User: How can a minibinder cover a helix whose exposed aromatic and aliphatic side chains are bordered by charges? That is the problem posed by this site on a DUF3568 family protein from a Deltaproteobacteria bacterium.

Target: MGKSKAVGWAALLLMLAGGCAGLEPVSQKDMESRIYDAPYELVFKAVVSVLEQKGHRITKAEREQGLIDTEPVEVKYRRVRISAEVRPVGKQRTEVRARIELAERGLMGSTYKPEPPKMTMYDDLFTEIELQVYREHFLKIERK

Starting binder: SEVEEYAAEVLASLRRALRRLRKSPKPTKAEVEELLRLLRRLFEKGDAAADDDDEAPRDRKVRRKARRAARRIILDYIRQREEEEEEEEEEE

Predicted structure:
């Protein structure tokens, strides 16, 4: 029986990464965050790097508060803006909460209307951040 | 099954690549990118993307289990290297 409380905690974290549409406990808010097994400084740098690699221009990167914001990017009738909040939840654990703001306009329209982002957009973002976290770890080792 | 064999092959490749990296004091950029490509194969729908149909529940469970294993493998390596570097600094 040894670790029932730890098992319960892990199950809650798995719900955050579930990716199922329409479930109340795993709503869009649950898909908007992920916890990484890395220190704050490394994760913050990884998020900035990923957003730049995706073509987003960083307009705010406040290390003290963990706030990152970007300029909207327009491609083919779509406008995308990504913002993120990075906060420590342990010495080697860091949470990233992201907000993807998607807007589209029709062929005939000149006005962009908000559209909910697809769950795959969040999953892809958080996966790229995970890979970058590992890359940043290796870059730290390589410099020595 | 095919998914189990694929996942096992990628995990074995990951372990071999990390074993080689442990023999060198510094991983090269190319070696790091190769490791990340192996991880991406487990995190994306590589071969499964060609099948666009519903993935069998067993195969989905196998992929999820493989991702967890890969994360443990790479994080253990990273932590061990960081511990070795701390010991090295103390030996000044």
């Amino acid at each position: 029986m040894g670790k029932s409380k730890a098992v319960g905690w892990a199950a809650l974290l798995l719900m955050l990464a579930g990716g199922c549409a329409g479930l109340e406990p795993v709503s869009q808010k649950d898909m908007e965050s992920r916890i990484y097994d890395a220190p704050y400084e490394l994760v913050f740098k990884a998020v900035v790097s990923v957003l730049e690699q995706k073509g987003h221009r960083i307009t705010k990167a406040e290390r003290e508060q963990g706030l990152i914001d970007t300029e909207p990017v327009e491609v083919k009738y779509r406008r995308v803006r990504i913002s993120a909040e990075v906060r420590p939840v342990g010495k080697q654990r860091t949470e990233v909460r992201a907000r993807i703001e998607l807007a589209e306009r029709g062929l005939m329209g000149s006005t962009y209307k908000p559209e909910p982002p697809k769950m795959t957009m969040y999953d892809d973002l958080f996966t790229e951040i995970e890979l970058q976290v590992y890359r940043e770890h290796f870059l730290k080792i390589e410099r020595k | 099954s095919e998914v189990e064999e694929y996942a096992a092959e990628v995990l074995a490749s990951l372990r071999r690549a990390l074993r080689r990296l442990r023999k060198s004091p510094k991983p090269t950029k190319a070696e790091v990118e190769e490791l990340l490509r192996l991880l991406r194969r487990l995190f994306e729908k590589g071969d499964a993307a060609a099948d666009d149909d519903d993935e069998a529940p067993r195969d989905r469970k196998v992929r999820r289990k493989a991702r967890r294993a890969a994360r443990r493998i790479i994080l253990d390596y990273i932590r061990q290297r960081e511990e070795e570097e701390e010991e090295e600094e103390e030996e000044e």

Expert: It has to shield the nonpolar groups while leaving the charges with partners or water. This 92-residue binder approaches mainly through helices 2 and 4. All structures and binding effects here are computed, and would take experiments to confirm.

User: In binder helix 2, L35 rests on target F138, and L39 on target L131 and Y134. What does L35Y/L39V do?

Expert: The mutant ranks far lower than the start, with no reliable pose. Valine may be too short for its hydrophobic patch, or tyrosine too bulky, but the two effects cannot be separated.

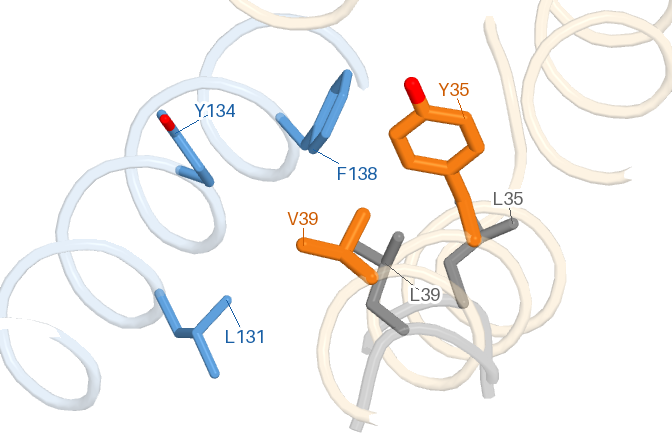
L35Y/L39V near target L131, Y134 and F138, with old side chains gray, new ones orange and target residues blue. Only one of the repeated predictions is pictured each time, with dashes for its possible hydrogen bonds; a bond that most other predictions lack is treated as absent in the text.

User: What about L35F/E89I? Besides the leucine at target F138, it replaces a helix 4 glutamate paired with target K144.

Expert: Predicted binding is weaker than for the start. F35 still meets target F138, but I89 has no lasting partner. The binder shifts, gaining a backbone hydrogen bond between K29 and target E142 while E82 loses its bond to target H137. The lost polar pairings may contribute.

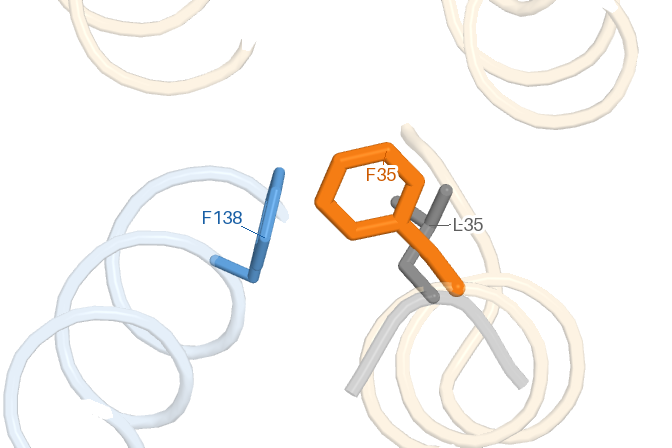
L35F beside target F138, with the old binder superimposed on the new pose.

User: Binder loop residue K26 lies against target K144. How does K26H/L35Y fare?

Expert: It is predicted to be deleterious. H26 only grazes target I141, E142 and K144, while Y35 stays on target F138. The pose moves and E82 again loses its hydrogen bond. Every aromatic replacement at 35 accompanies a loss, hinting at crowding, though none comes alone.

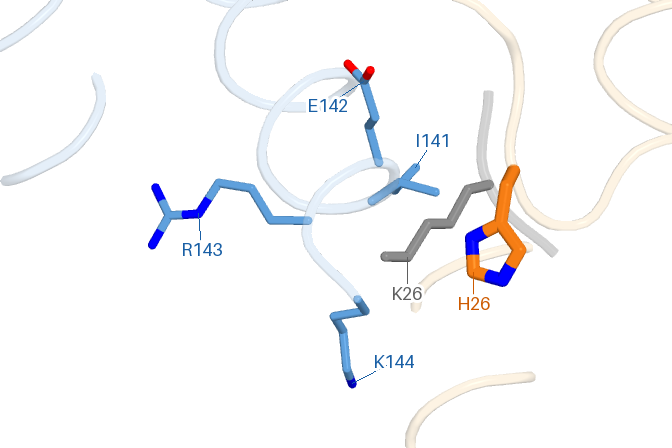
K26H near target I141, E142, R143 and K144.

User: Binder F43 covers target T127, E130 and L131, and E82 hydrogen-bonds to target H137. What follows from F43A/E82F?

Expert: The modelled interface deteriorates sharply. In a shifted pose, A43 hardly reaches target T127, and F82 leans on target I141 without the hydrogen bond. Alanine probably leaves too much surface uncovered, although either change could be costly.

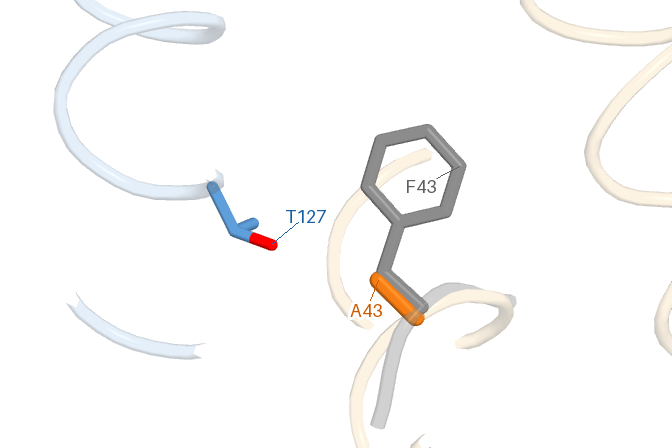
F43A near target T127, with the old binder overlaid on the new pose.

User: And V32I/L36K? In helix 2, V32 touches target F138 and L36 touches target R135.

Expert: Predicted affinity decreases greatly, and the binder cannot be placed with confidence. One plausible cause is that lysine puts a positive charge beside the target's arginine, where leucine offers nonpolar packing.

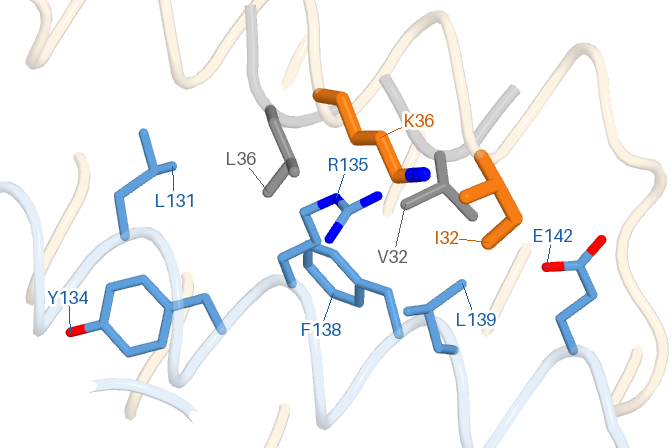
V32I/L36K among target L131, Y134, R135, F138 and E142.

User: Binder R40 forms a salt bridge with target E128 and touches target L131, but lies near the positive target R135. R81 contacts target I141. What happens with R40S/R81Y?

Expert: This mutant ranks lower. The pose shifts, with Y81 still on target I141 and S40 just brushing target L131. The arginine's salt bridge and packing may be worth more than relief from repulsion.

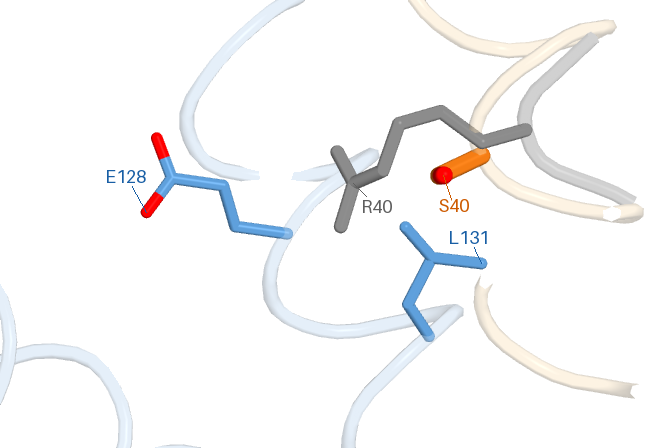
R40S beside target E128 and L131.

User: Binder E33 pairs with target R135. R71, in helix 4, pairs with target E130 while close to target R34. What of E33M/R71V?

Expert: Predicted binding is much weaker. The binder repositions, M33 scarcely meets target R135, and V71 settles on target Y134. Both salt bridges are gone, and nonpolar contact apparently does not compensate.

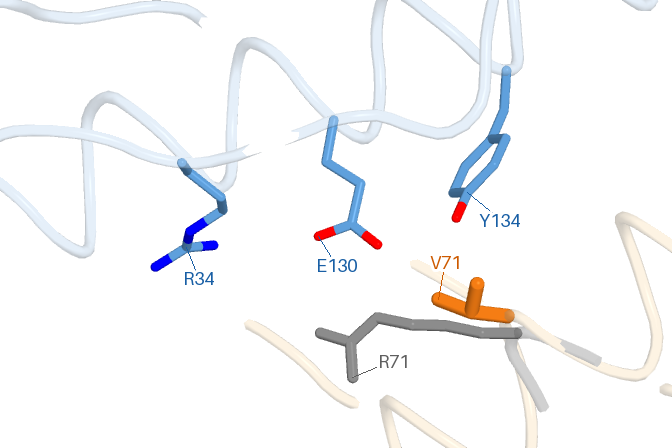
R71V with target R34, E130 and Y134.

User: V32M/R71H changes that same arginine and the valine on target F138. How does it compare?

Expert: It ranks below the start. In an altered pose, M32 reaches target F138 and E142, and H71 hydrogen-bonds to target D37 and Y134. Those bonds may not repay the lost salt bridge and the loss of L75's contact with target Y134.

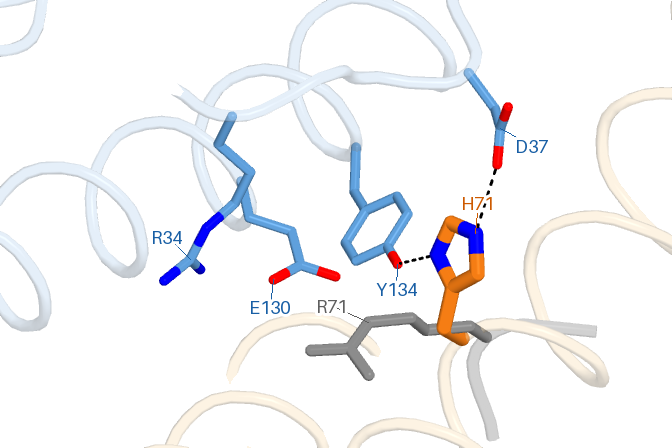
R71H amid target R34, D37, E130 and Y134.

User: Suppose the pair is R71H/E85W, where helix 4's E85 only skims target I141 and K144?

Expert: Predicted affinity decreases. W85 lies against target K144, and H71 again bonds to target D37 and Y134 as L75 leaves that tyrosine. The repeated pattern casts suspicion on R71H without isolating it.

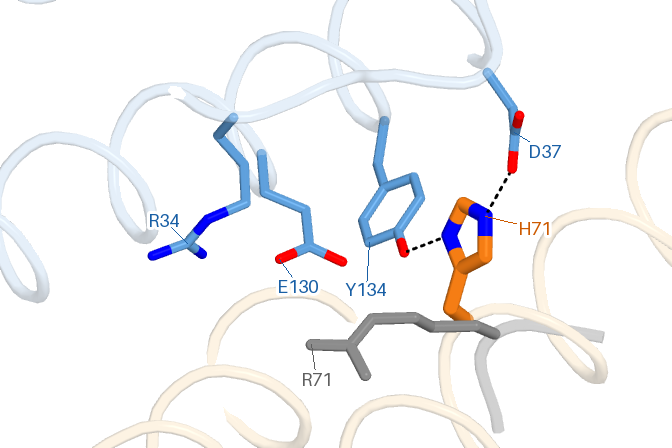
R71H and the surrounding target R34, D37, E130 and Y134.

User: What does V32Q/F43L do in helix 2, where valine meets target F138 and phenylalanine meets target T127, E130 and L131?

Expert: The modelled interface improves, making this the best design so far, and both changes carry forward. Q32 stays on target F138 and adds a hydrogen bond to target E142, while L43 rests on target T127. As the pose shifts, L36 gains target L131 and F138, though I74 loses the latter. Glutamine may suit the patch's polar edge, and leucine may let the helix settle differently, but neither earns the credit alone.

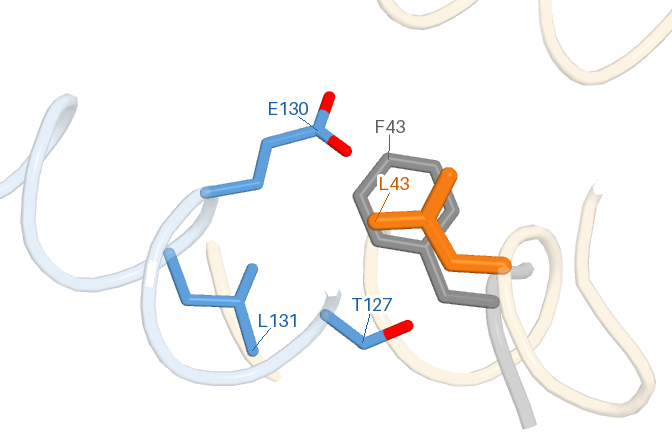
F43L next to target T127, E130 and L131.

User: In that design's helix 4, L75 contacts target Y134, and I78 contacts target Y134, H137 and F138. What about L75A/I78E?

Expert: The pair is predicted to be strongly deleterious, and no dependable pose emerges. Shortening one hydrophobic side chain and putting a charge among the target's rings probably undermines the central packing.

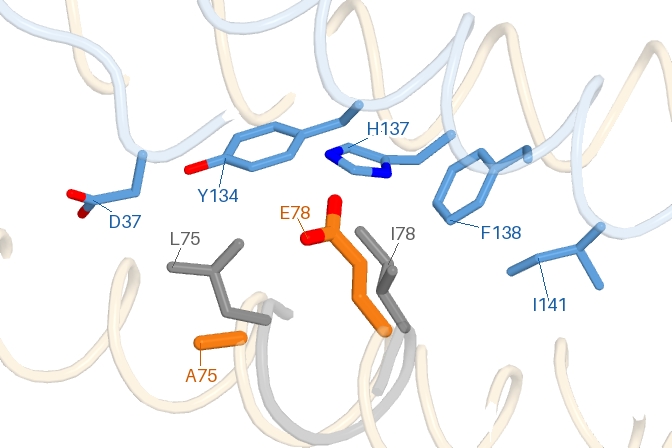
L75A/I78E overlaid on the earlier pose, near target D37, Y134, H137 and F138.

User: Binder L35 now only grazes target F138, and E85 lies against target K144. How does L35A/E85Q do?

Expert: Predicted binding is stronger, so both changes join the best design so far. A35 has no persistent target contact, and Q85 still lies against target K144. The contacts do not explain the gain.

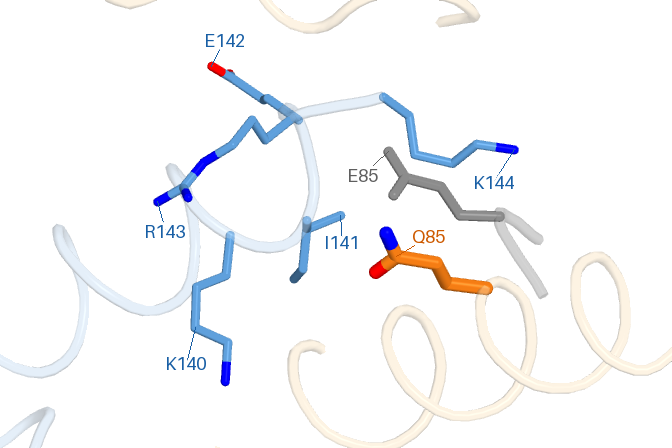
E85Q beside target residues K140 through K144.

User: From there, what about R71Y/Y77A? R71 still pairs with target E130, and Y77 sits on target F138.

Expert: The mutant ranks far below the best design so far and has no trustworthy pose. Removing a salt bridge and an aromatic contact together may leave helix 4 poorly anchored.

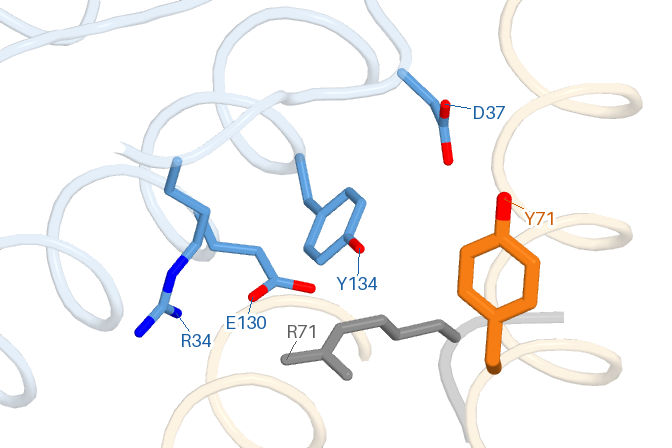
R71Y placed on the earlier pose, with target R34, D37, E130 and Y134.

User: Q32Y/I78V alters the glutamine at target F138 and E142, and the isoleucine at target Y134, H137 and F138. What is predicted?

Expert: The modelled interface deteriorates. Y32 preserves the packing and hydrogen bond, but V78 retains only target H137. New contacts elsewhere, including binder L21 with target F138, seem not to offset valine's shorter reach.

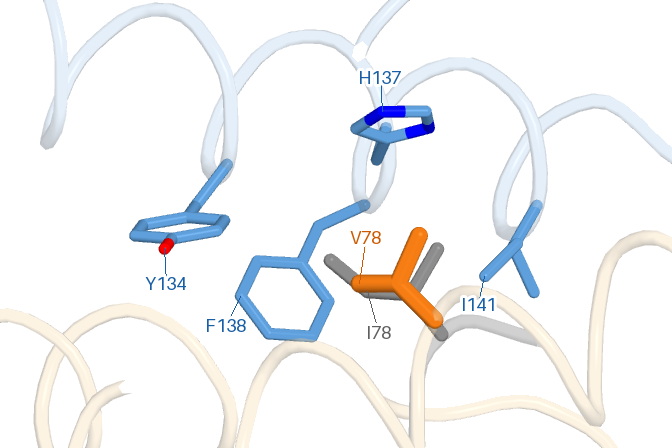
I78V facing target Y134, H137, F138 and I141.

User: Binder E33 pairs with target R135, while L36 spans target Y134, R135 and F138. What comes of E33Q/L36W?

Expert: Predicted affinity decreases steeply. W36 keeps the same neighbours, but neutral Q33 loses hold of the target. As with E33M, the missing salt bridge is a likely contributor, although tryptophan's bulk could also matter.

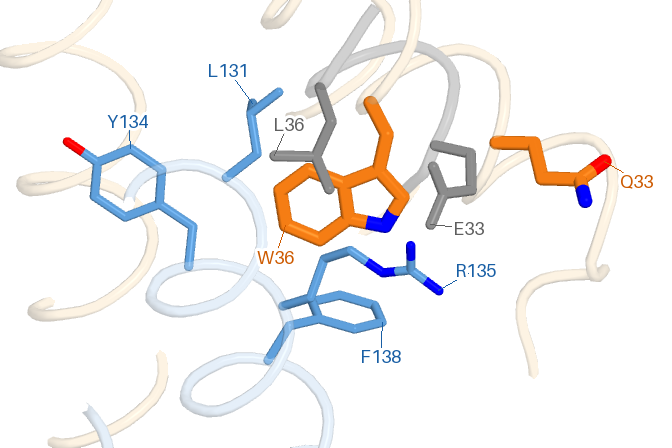
E33Q/L36W near target L131, Y134, R135 and F138.

User: And L43Y/R81Q? L43 now touches target T127 and E130, and R81 touches target I141.

Expert: Predicted binding is weaker. Those contacts all persist, and Y43 even adds a hydrogen bond to target E130, so they offer no clear reason for the loss.

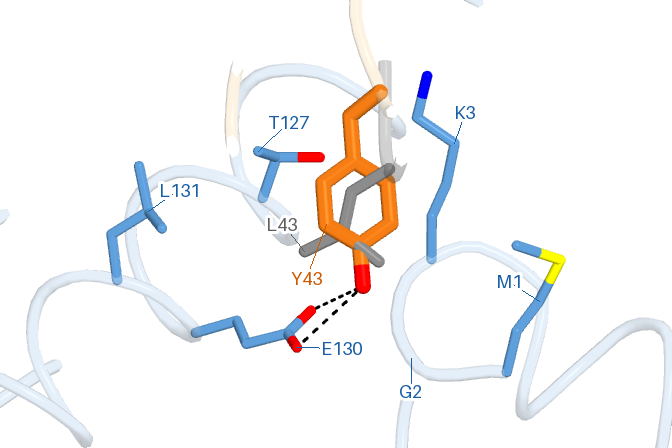
L43Y with target T127, E130, L131 and the target's N-terminal residues.

User: How about L75Y/I78Q, with L75 resting on target D37 and Y134, and I78 among the target's rings?

Expert: It ranks much lower, and the binder's placement is uncertain. Together with L75A/I78E, this suggests that polar groups suit position 78 poorly, though position 75 changes in both mutants.

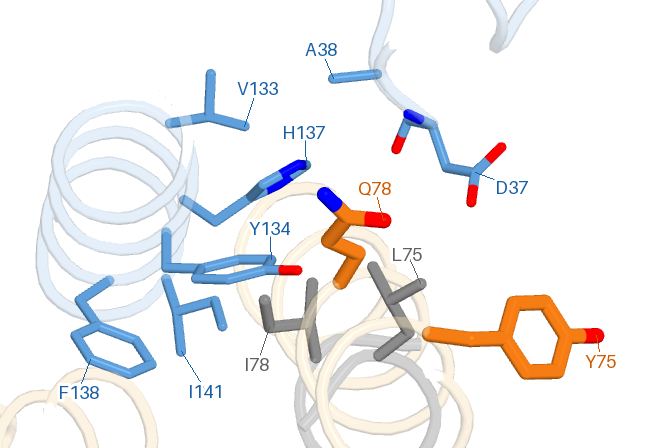
L75Y/I78Q superimposed on the earlier pose, near target D37, Y134, H137 and F138.

User: Binder loop residue K45 sits near the like-charged target R34. E82 bonds to target H137 and touches target I141. What does K45I/E82P do?

Expert: The modelled interface deteriorates severely. Neither new residue holds a target contact, I78 loses target F138, and R81 loses target I141. Proline lacks the backbone hydrogen bond donor that a helix uses, so it may distort helix 4.

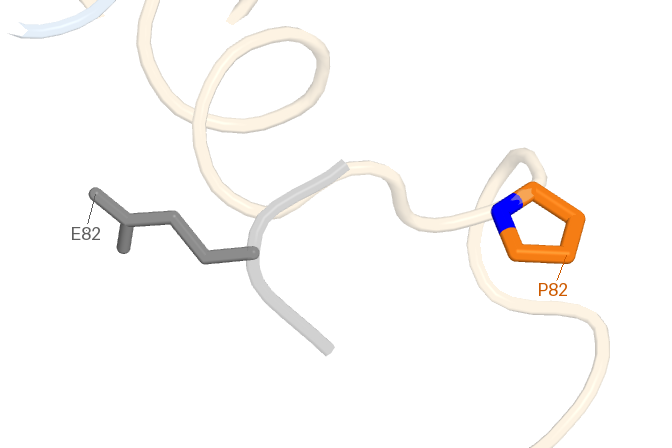
E82P with the old binder laid over the new pose and no target residue near enough to draw.

User: Which design is best overall?

Expert: The one carrying V32Q/L35A/F43L/E85Q, which ranks higher than the start and has a confidently predicted interface.

Final binder: SEVEEYAAEVLASLRRALRRLRKSPKPTKAEQEEALRLLRRLLEKGDAAADDDDEAPRDRKVRRKARRAARRIILDYIRQREEEQEEEEEEE

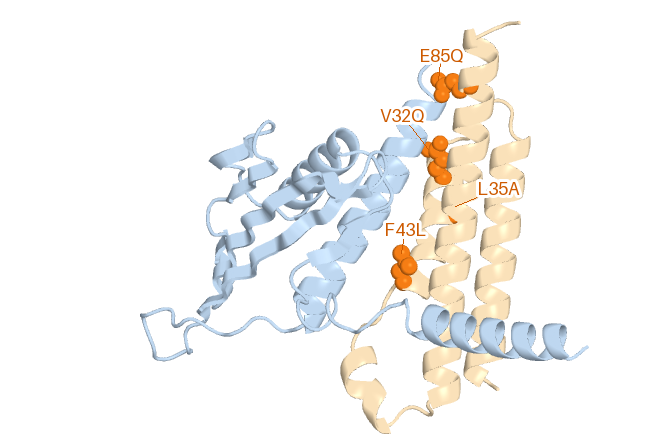
The final complex, with the target pale blue, the binder pale orange and side chains that differ from the start as orange spheres.

User: What does this target want from a binder?

Expert: The predictions favor a nonpolar core over target L131, Y134 and F138, supplied by aliphatic L36, L39, I74, L75 and I78 and aromatic Y77. Around it they favor complementary charges: E33 for target R135, R40 for target E128 and R71 for target E130. Hydrogen bonds from Q32 to target E142 and E82 to target H137 complete the rim, with R81 and Q85 resting on target I141 and K144 respectively. Medium-sized leucine fits at binder position 43, and alanine suffices at 35.

They disfavor aromatics at 35, shortened or polar core residues, loss of those salt bridges, and proline within helix 4. Because the changes come in pairs, each preference for a single position remains an inference.